User: A tryptophan on a strand of the ribosomal silencing factor RsfS, from a Planctomycetota bacterium, lies at the heart of the site this nanobody covers.

Target: MTSFSSRDLALHTVRLALDKGGEDVRLLQLPKGNGVADFVVIVSGRSDRNVHAIVQGIYSFCKQHHVPRMPVEGESGWMLVDCIDVIVHAFDEEKRALYDIEHLWPLARQIAYDKELKTLVDPDKAIAE

Starting nanobody: QVQLQESGGGLVQPGGSLRLSCAASGSIFGIGMMGWYRQVPGKERELVATITSRGLAMFADSARGRFTISRGNAKNTVYLQMNNLKPEDTAVYYCWSGEKGDDAEPTWGQGTQVTVSS

Backbone model:
Amino acid sequence: MTSFSSRDLALHTVRLALDKGGEDVRLLQLPKGNGVADFVVIVSGRSDRNVHAIVQGIYSFCKQHHVPRMPVEGESGWMLVDCIDVIVHAFDEEKRALYDIEHLWPLARQIAYDKELKTLVDPDKAIAE
Amino acid sequence: QVQLQESGGGLVQPGGSLRLSCAASGSIFGIGMMGWYRQVPGKERELVATITSRGLAMFADSARGRFTISRGNAKNTVYLQMNNLKPEDTAVYYCWSGEKGDDAEPTWGQGTQVTVSS
């Protein structure tokens, strides 16, 4: 059992993707009972190395906080980290356009995360009191 | 070291169907993502479809709606069902697969020819 709700976990993955230089980050909430995940995060990396860094950063965060996760998977220009309730897909621009994976979940709700990120507590930083 | 065996290619008439299969073996850490690329001589290799270890399928635009991809994880086999084939689908189809884990590099199959002609 994680210490995060699936929504909070998803928001942390968005924050980490942005911190690692990810661009055009989309957060999708999947319909209940889909059998895949609660949330999908889609991010563009500026290079194959940046795609790798984004996924590695998220994997390491999940490992450090004992979040269940599958080993990373991928190919050049596309990698993913499957944290069970949240799946993060990182693409270079070519692969993201080619797959257009938002198309796969027409009933998903796109979450406007900007405000929620401002109040999200970073568990790796001590909070006085 | 992962090894891939592809099969199912051949000659088919326009509008016909083919089913490609690819079996992966030899993985120490488990088979991760699998998929298919295709290549027409003189052109770059083109993505067709992929499927994650949990069975999440993704398709390039050229394949969406006509092709399906499925996976038998217990057998480490992936299948590409190609329906309503057109002459422009003529290509060598390459299976690829990655191992699970950090820094795993994908392995490519030898390719299987698909020819769509009347």

How do they meet?

Model: All structures and binding effects here are computed, not measured. Numbering is sequential along each chain, without an antibody scheme. The binder's Met33 in CDR1 and Thr50 and Met58 in CDR2 surround that tryptophan, Trp78. CDR3 runs beside the target's Pro71 and Val72, while the binder's Tyr37, Ser53 and Arg54 hydrogen-bond or pair with the target's Glu75, Glu73 and Asp82, respectively.

User: What does Ala57Gly/Lys100Phe do to the binder?

Model: It is predicted to strengthen binding greatly and becomes the baseline. In CDR3, Lys100 rests against only the target's Pro71, whereas Phe100 also covers Met70 and Glu73, plausibly because a flat ring suits that partly nonpolar patch. Position 57 in CDR2 only grazes the target's Leu104 either way, though the neighboring Leu56 gains contact with the target's Trp105. This trial cannot divide the credit.

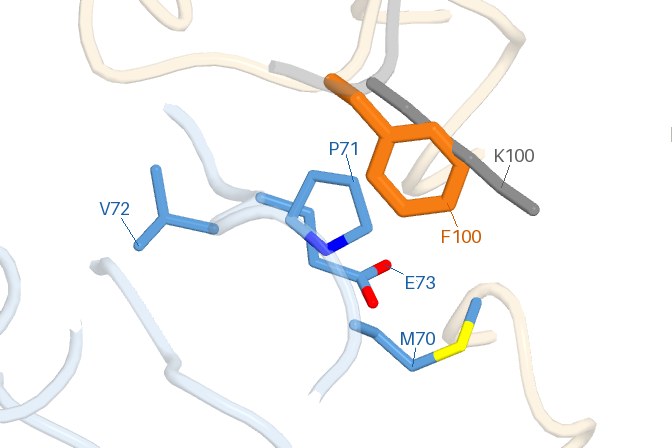
Lys100Phe beside the target's Met70, Pro71, Val72 and Glu73, with the old side chain gray, the new one orange and target residues blue. Dashes in these pictures mark polar contacts in a single prediction; a bond that most other predictions lack is treated as absent in the text.

User: And Leu56Phe/Gly57Leu?

Model: That design is expected to be a weaker binder than the baseline. Position 56 trades the target's Trp105 for Val36 and Ile87, while Leu57 scarcely reaches the target. The binder's Asp102 gains a hydrogen bond to the target's Gln56, but the extra bulk in CDR2 may fit poorly.

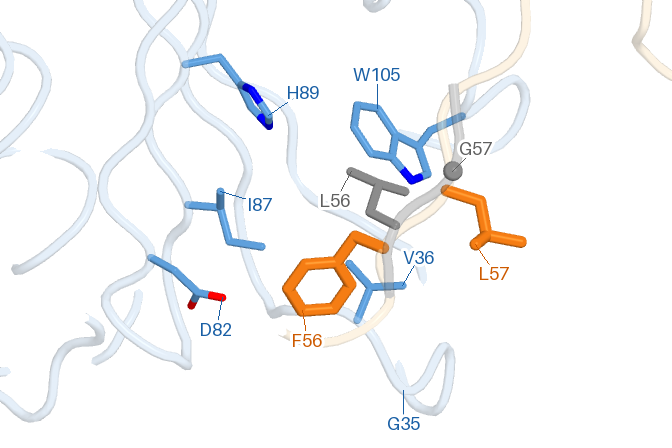
Leu56Phe/Gly57Leu near the target's Val36, Ile87 and Trp105.

User: What about Met33Pro/Met58Asn/Phe100Leu?

Model: It is predicted to bind far worse, with no reliable pose. In the baseline, both methionines lie against the target's Trp78, and Met33 hydrogen-bonds to Glu73 through its backbone. Proline lacks a backbone NH, asparagine is short and polar, and leucine has no ring, so any of them could contribute.

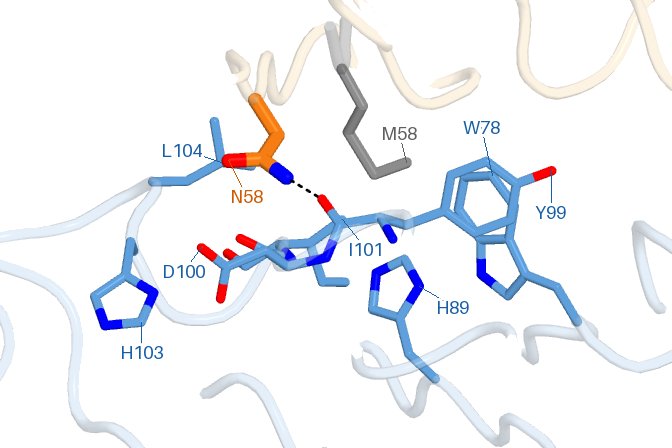
Met58Asn near the target's Trp78, Ile101 and Leu104.

User: How does Met33Ile/Gly57Ala fare?

Model: The pair is expected to reduce affinity. Ile33 keeps the backbone bond to the target's Glu73 and still touches Gly74 and Trp78, but stops packing against Glu73 and Leu80. A shorter, branched side chain probably spans less of these strands, although Ala57, which hardly meets the target, may share the blame.

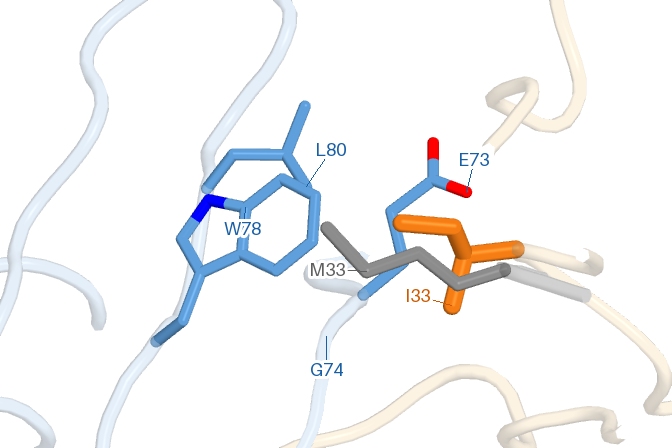
Met33Ile with the target's Glu73, Gly74, Trp78 and Leu80.

User: What happens with Ser53Gln/Gly101Thr/Asp102Val?

Model: These edits are predicted to destabilize the complex severely. The pose shifts, and Thr101 loses the backbone hydrogen bond that glycine makes with the target's Val72. Gln53 reaches the target's Met70 but keeps only its backbone bond to Glu73, and Val102 settles against His52. Losing glycine's flexibility may disturb CDR3, though no edit is isolated.

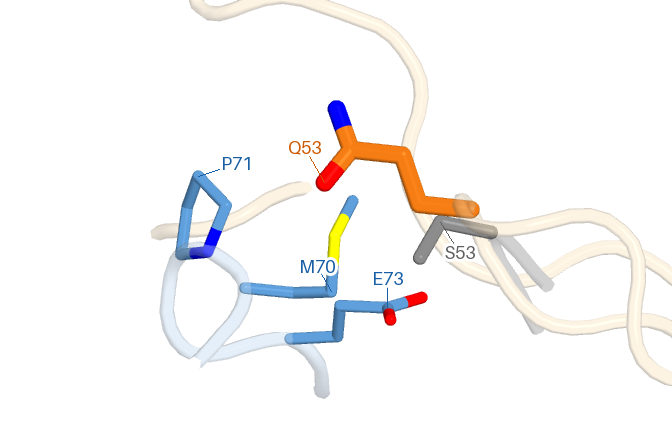
Ser53Gln near the target's Met70, Pro71 and Glu73.

User: And Thr52Val alone?

Model: It is predicted to weaken binding sharply. The binder's Thr52 sits against the target's Leu80, whereas valine merely brushes Trp78. The pose moves, separating the binder's Phe100 from Pro71 and Gly101 from Val72. Valine has nearly threonine's shape, so the missing hydroxyl probably matters, perhaps for supporting CDR2.

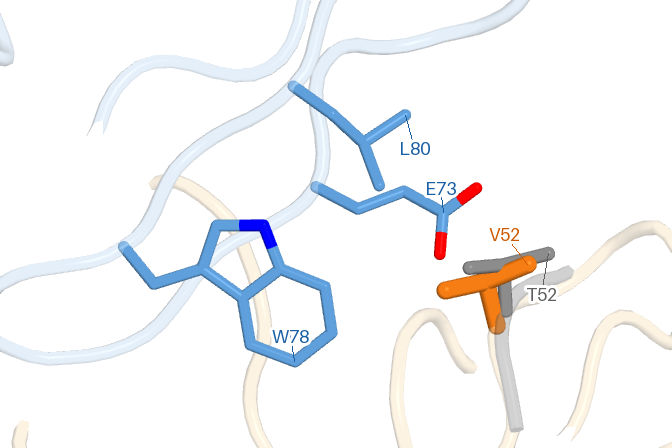
Thr52Val with the target's Glu73, Trp78 and Leu80.

User: What does Thr52Asn/Asp102Pro give?

Model: A much weaker binder is expected, and no dependable pose emerges. Asparagine is polar but lacks the shape that threonine presents to the target's Leu80. Asp102 only skims the target's His52 and Gln56, yet proline there could distort CDR3.

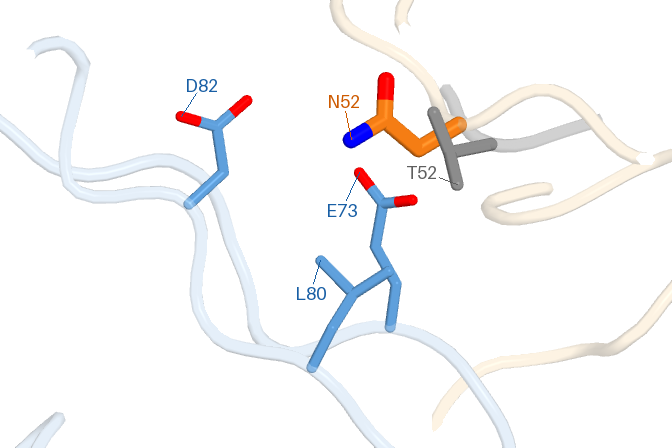
Thr52Asn near the target's Glu73, Leu80 and Asp82.

User: How about Leu56Lys?

Model: This edit is expected to reduce affinity drastically, leaving no trustworthy pose. The binder's Leu56 leans on the target's Trp105, and a charged side chain is probably costly in such nonpolar surroundings.

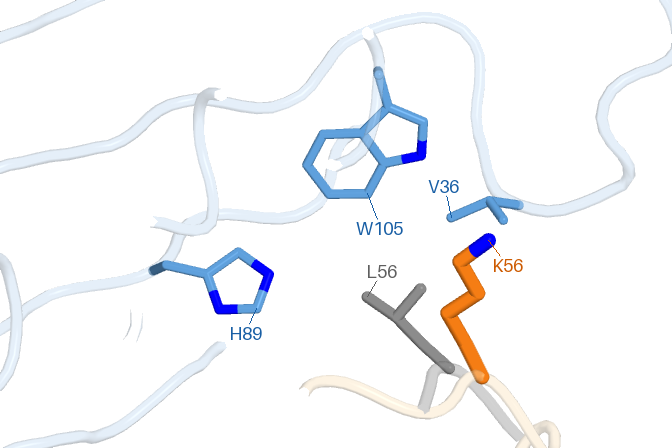
Leu56Lys near the target's Val36, His89 and Trp105.

User: What comes of Thr50Gly/Phe100Trp?

Model: The design is predicted to bind much worse. Removing the binder's Thr50 side chain leaves only a faint touch on the target's Trp78, likely opening a gap. Trp100 keeps the target's Met70 and Pro71 but loses Glu73, so the larger ring adds no reach.

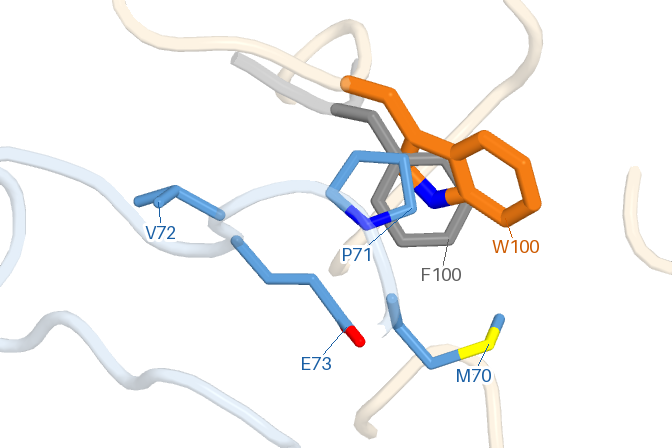
Phe100Trp beside the target's Met70, Pro71, Val72 and Glu73.

User: And Gly32Pro/Gly57Ser?

Model: They are predicted to destabilize the complex greatly, and its pose is uncertain. The binder's Gly32 and Gly57 only graze the target's Glu73 and Leu104, respectively, so contacts explain little. Either loop may need a backbone shape that glycine allows.

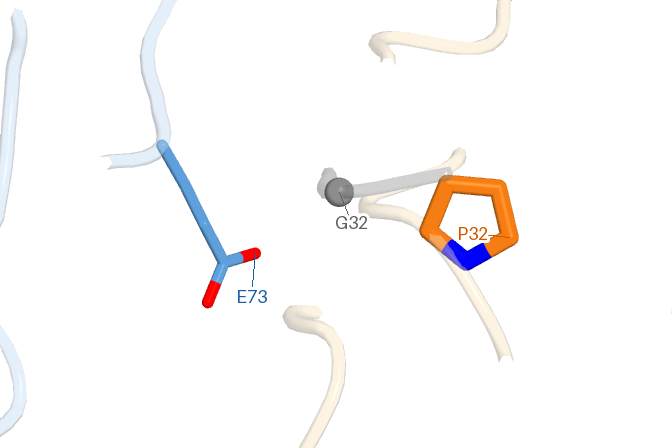
Gly32Pro near the target's Glu73.

User: What about Gly32Tyr/Thr50Lys/Ala104Lys?

Model: Binding is predicted to weaken markedly, with no credible pose. The binder's Ala104 has no stable target contact to lose. Lysine in place of Thr50 may crowd the target's Trp78, and tyrosine may not fit in place of Gly32, but the causes cannot be separated.

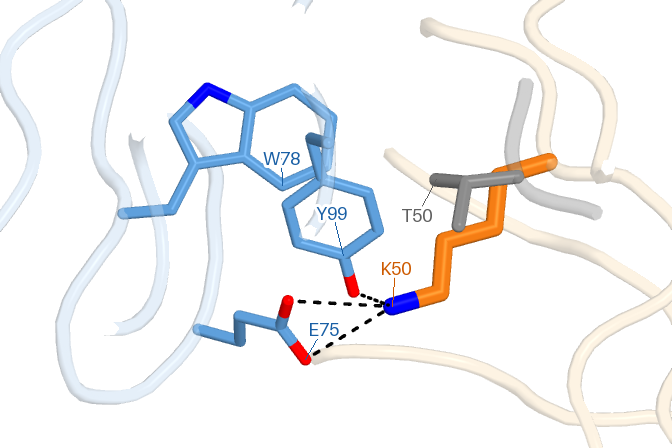
Thr50Lys near the target's Glu75, Trp78 and Tyr99.

User: How does Ala104Gly/Glu105Pro compare?

Model: It is predicted to bind about as well as the baseline, which stays. Neither CDR3 position holds onto the target before or after. The binder's Arg54 loses a hydrogen bond to the backbone of the target's Ile84, at no apparent cost.

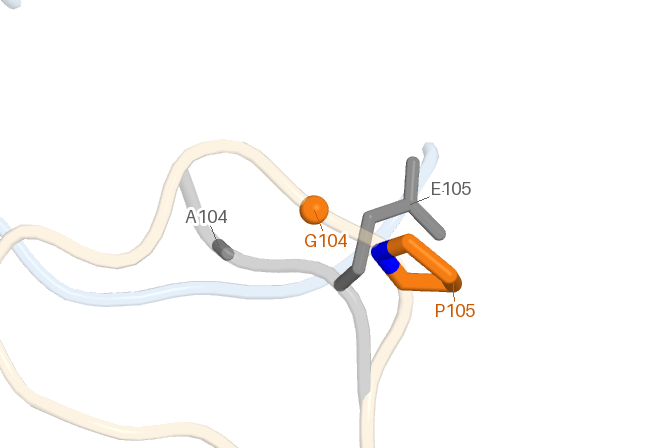
Ala104Gly/Glu105Pro, with the old binder laid onto the new pose and no target residue close enough to draw.

User: What does Phe100Lys do?

Model: Restoring lysine is expected to make a far weaker binder, without a reliable pose. With Gly57 unchanged, this isolates the value of phenylalanine, probably its packing over the target's Met70, Pro71 and Glu73. It also suggests that Gly57 alone does not account for the earlier gain.

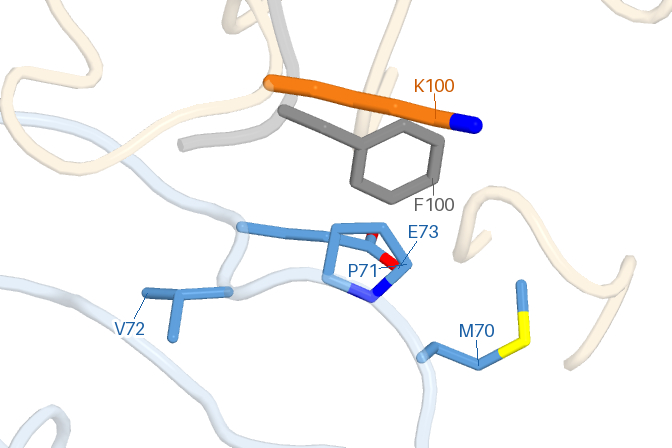
Phe100Lys beside the target's Met70, Pro71, Val72 and Glu73.

User: And Ala104Leu?

Model: It is expected to enhance affinity, and the baseline now includes it. Where alanine makes no lasting contact, the binder's Leu104 reaches the target's Glu73, Gly74 and Met79, apparently filling unused space with a nonpolar side chain. The binder's Met33 also gains the target's Glu75, and Asp102 bonds to Gln56, while Arg54 lets go of Ile84.

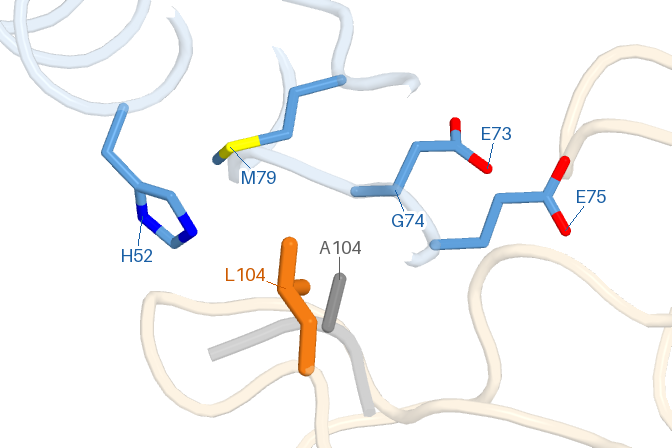
Ala104Leu with the target's Glu73, Gly74 and Met79.

User: What happens with Ser53Tyr/Trp96Lys/Phe100Tyr?

Model: The combination is predicted to bind better and becomes the baseline. In CDR3, Lys96 lies against the target's Glu75 as tryptophan does, but adds a salt bridge. Tyr53 gives up serine's side-chain bond to the target's Glu73, keeps the backbone one and covers Met70, while Tyr100 retains only Pro71. The binder's Leu104 loses contact with Glu73, and Met33 gains Met79. Charge pairing is a plausible contributor, but the credit belongs to the set.

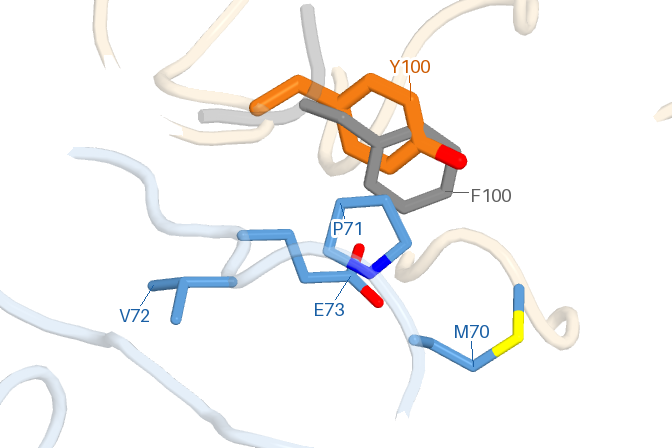
Phe100Tyr beside the target's Met70, Pro71, Val72 and Glu73.

User: How about Leu56Ile/Tyr100Asn?

Model: This pair is predicted to weaken binding. In the current baseline, the binder's Leu56 nestles against the target's Trp78, Ile101 and Leu104, whereas isoleucine makes only glancing contacts. Asn100 leaves the target's Pro71, and the binder's Thr50 loses its hydrogen bond to the target's Tyr99. Both edits seem to thin the packing.

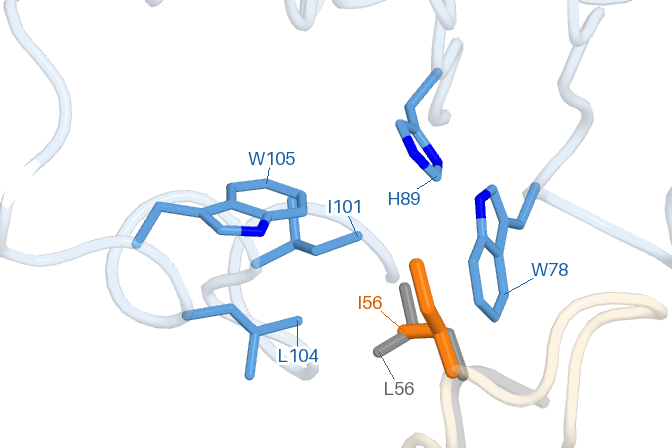
Leu56Ile near the target's Trp78, Ile101, Leu104 and Trp105.

User: And Thr50Ala/Met58Phe/Lys96Val?

Model: A steep drop in affinity is expected, with no convincing pose. Alanine cannot make Thr50's side-chain bond to the target's Tyr99, and valine cannot form a salt bridge with Glu75. A rigid phenylalanine may also fit the target's Trp78, Tyr99 and Leu104 less well than flexible methionine.

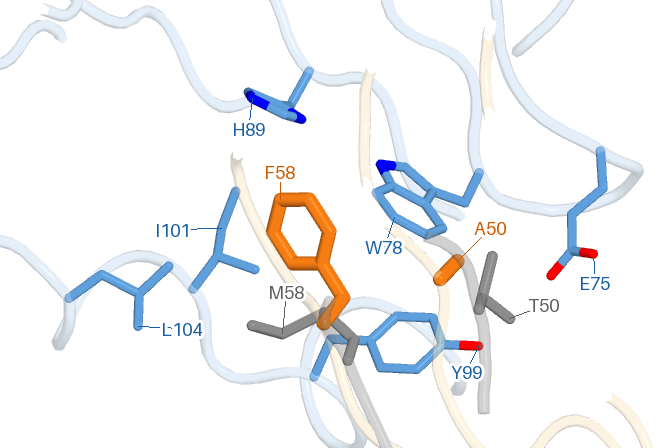
Met58Phe and Thr50Ala near the target's Glu75, Trp78, Tyr99 and Leu104.

User: What does Gly98Leu/Glu99Asp/Tyr100Asp do?

Model: It is predicted to destabilize the complex greatly. The binder's Glu99 hydrogen-bonds to the target's His52 and Gly74, and Asp99 loses both. The binder's new Leu98 takes over the Gly74 backbone bond and presses on Glu75, which loses its hydrogen bond to the binder's Tyr37. Asp100 abandons the target's Pro71 for Val72 and Met79. CDR3 appears to rearrange, and adding negative charge near acidic residues may also hurt.

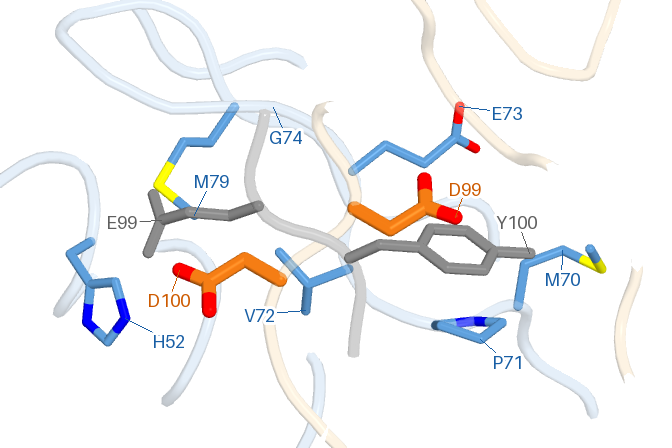
Tyr100Asp and Glu99Asp near the target's His52, Pro71, Val72, Gly74 and Met79.

User: Which design is best overall, and what does this target want?

Model: The best carries Ser53Tyr/Ala57Gly/Trp96Lys/Lys100Tyr/Ala104Leu. It is predicted to bind far better than the start, with a confidently modelled interface.

Final nanobody: QVQLQESGGGLVQPGGSLRLSCAASGSIFGIGMMGWYRQVPGKERELVATITYRGLGMFADSARGRFTISRGNAKNTVYLQMNNLKPEDTAVYYCKSGEYGDDLEPTWGQGTQVTVSS

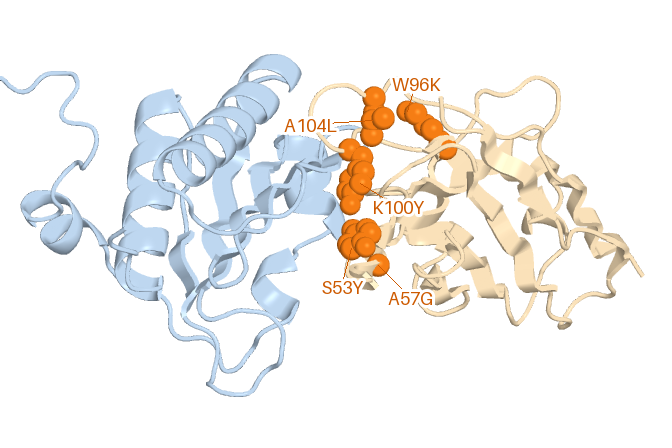
The whole final complex, with the target pale blue, the binder pale orange and side chains that differ from the start as orange spheres.

The predictions favor close, mostly nonpolar packing around the target's Trp78, supplied by the binder's Met33, Thr50, Thr52, Leu56 and Met58. They favor an aromatic ring, phenylalanine or tyrosine, at binder position 100 over the target's Pro71, and leucine at binder position 104. The evidence is most direct at positions 52, 56, 100 and 104, where single edits isolate the effect.

Around that core, the favored design pairs its Lys96 and Tyr37 with the target's Glu75, Arg54 with Asp82, and Glu99 with His52. Its Tyr53 covers Met70, and backbone hydrogen bonds run along the target's Val72 to Gly74.

The predictions argue against lysine at binder positions 56 and 100, and against replacing Thr52 even with similarly shaped valine. More tentatively, since those edits come in groups, they discourage changing the binder's Met33, Thr50 and Met58 or replacing its glycines at 32, 57, 98 and 101.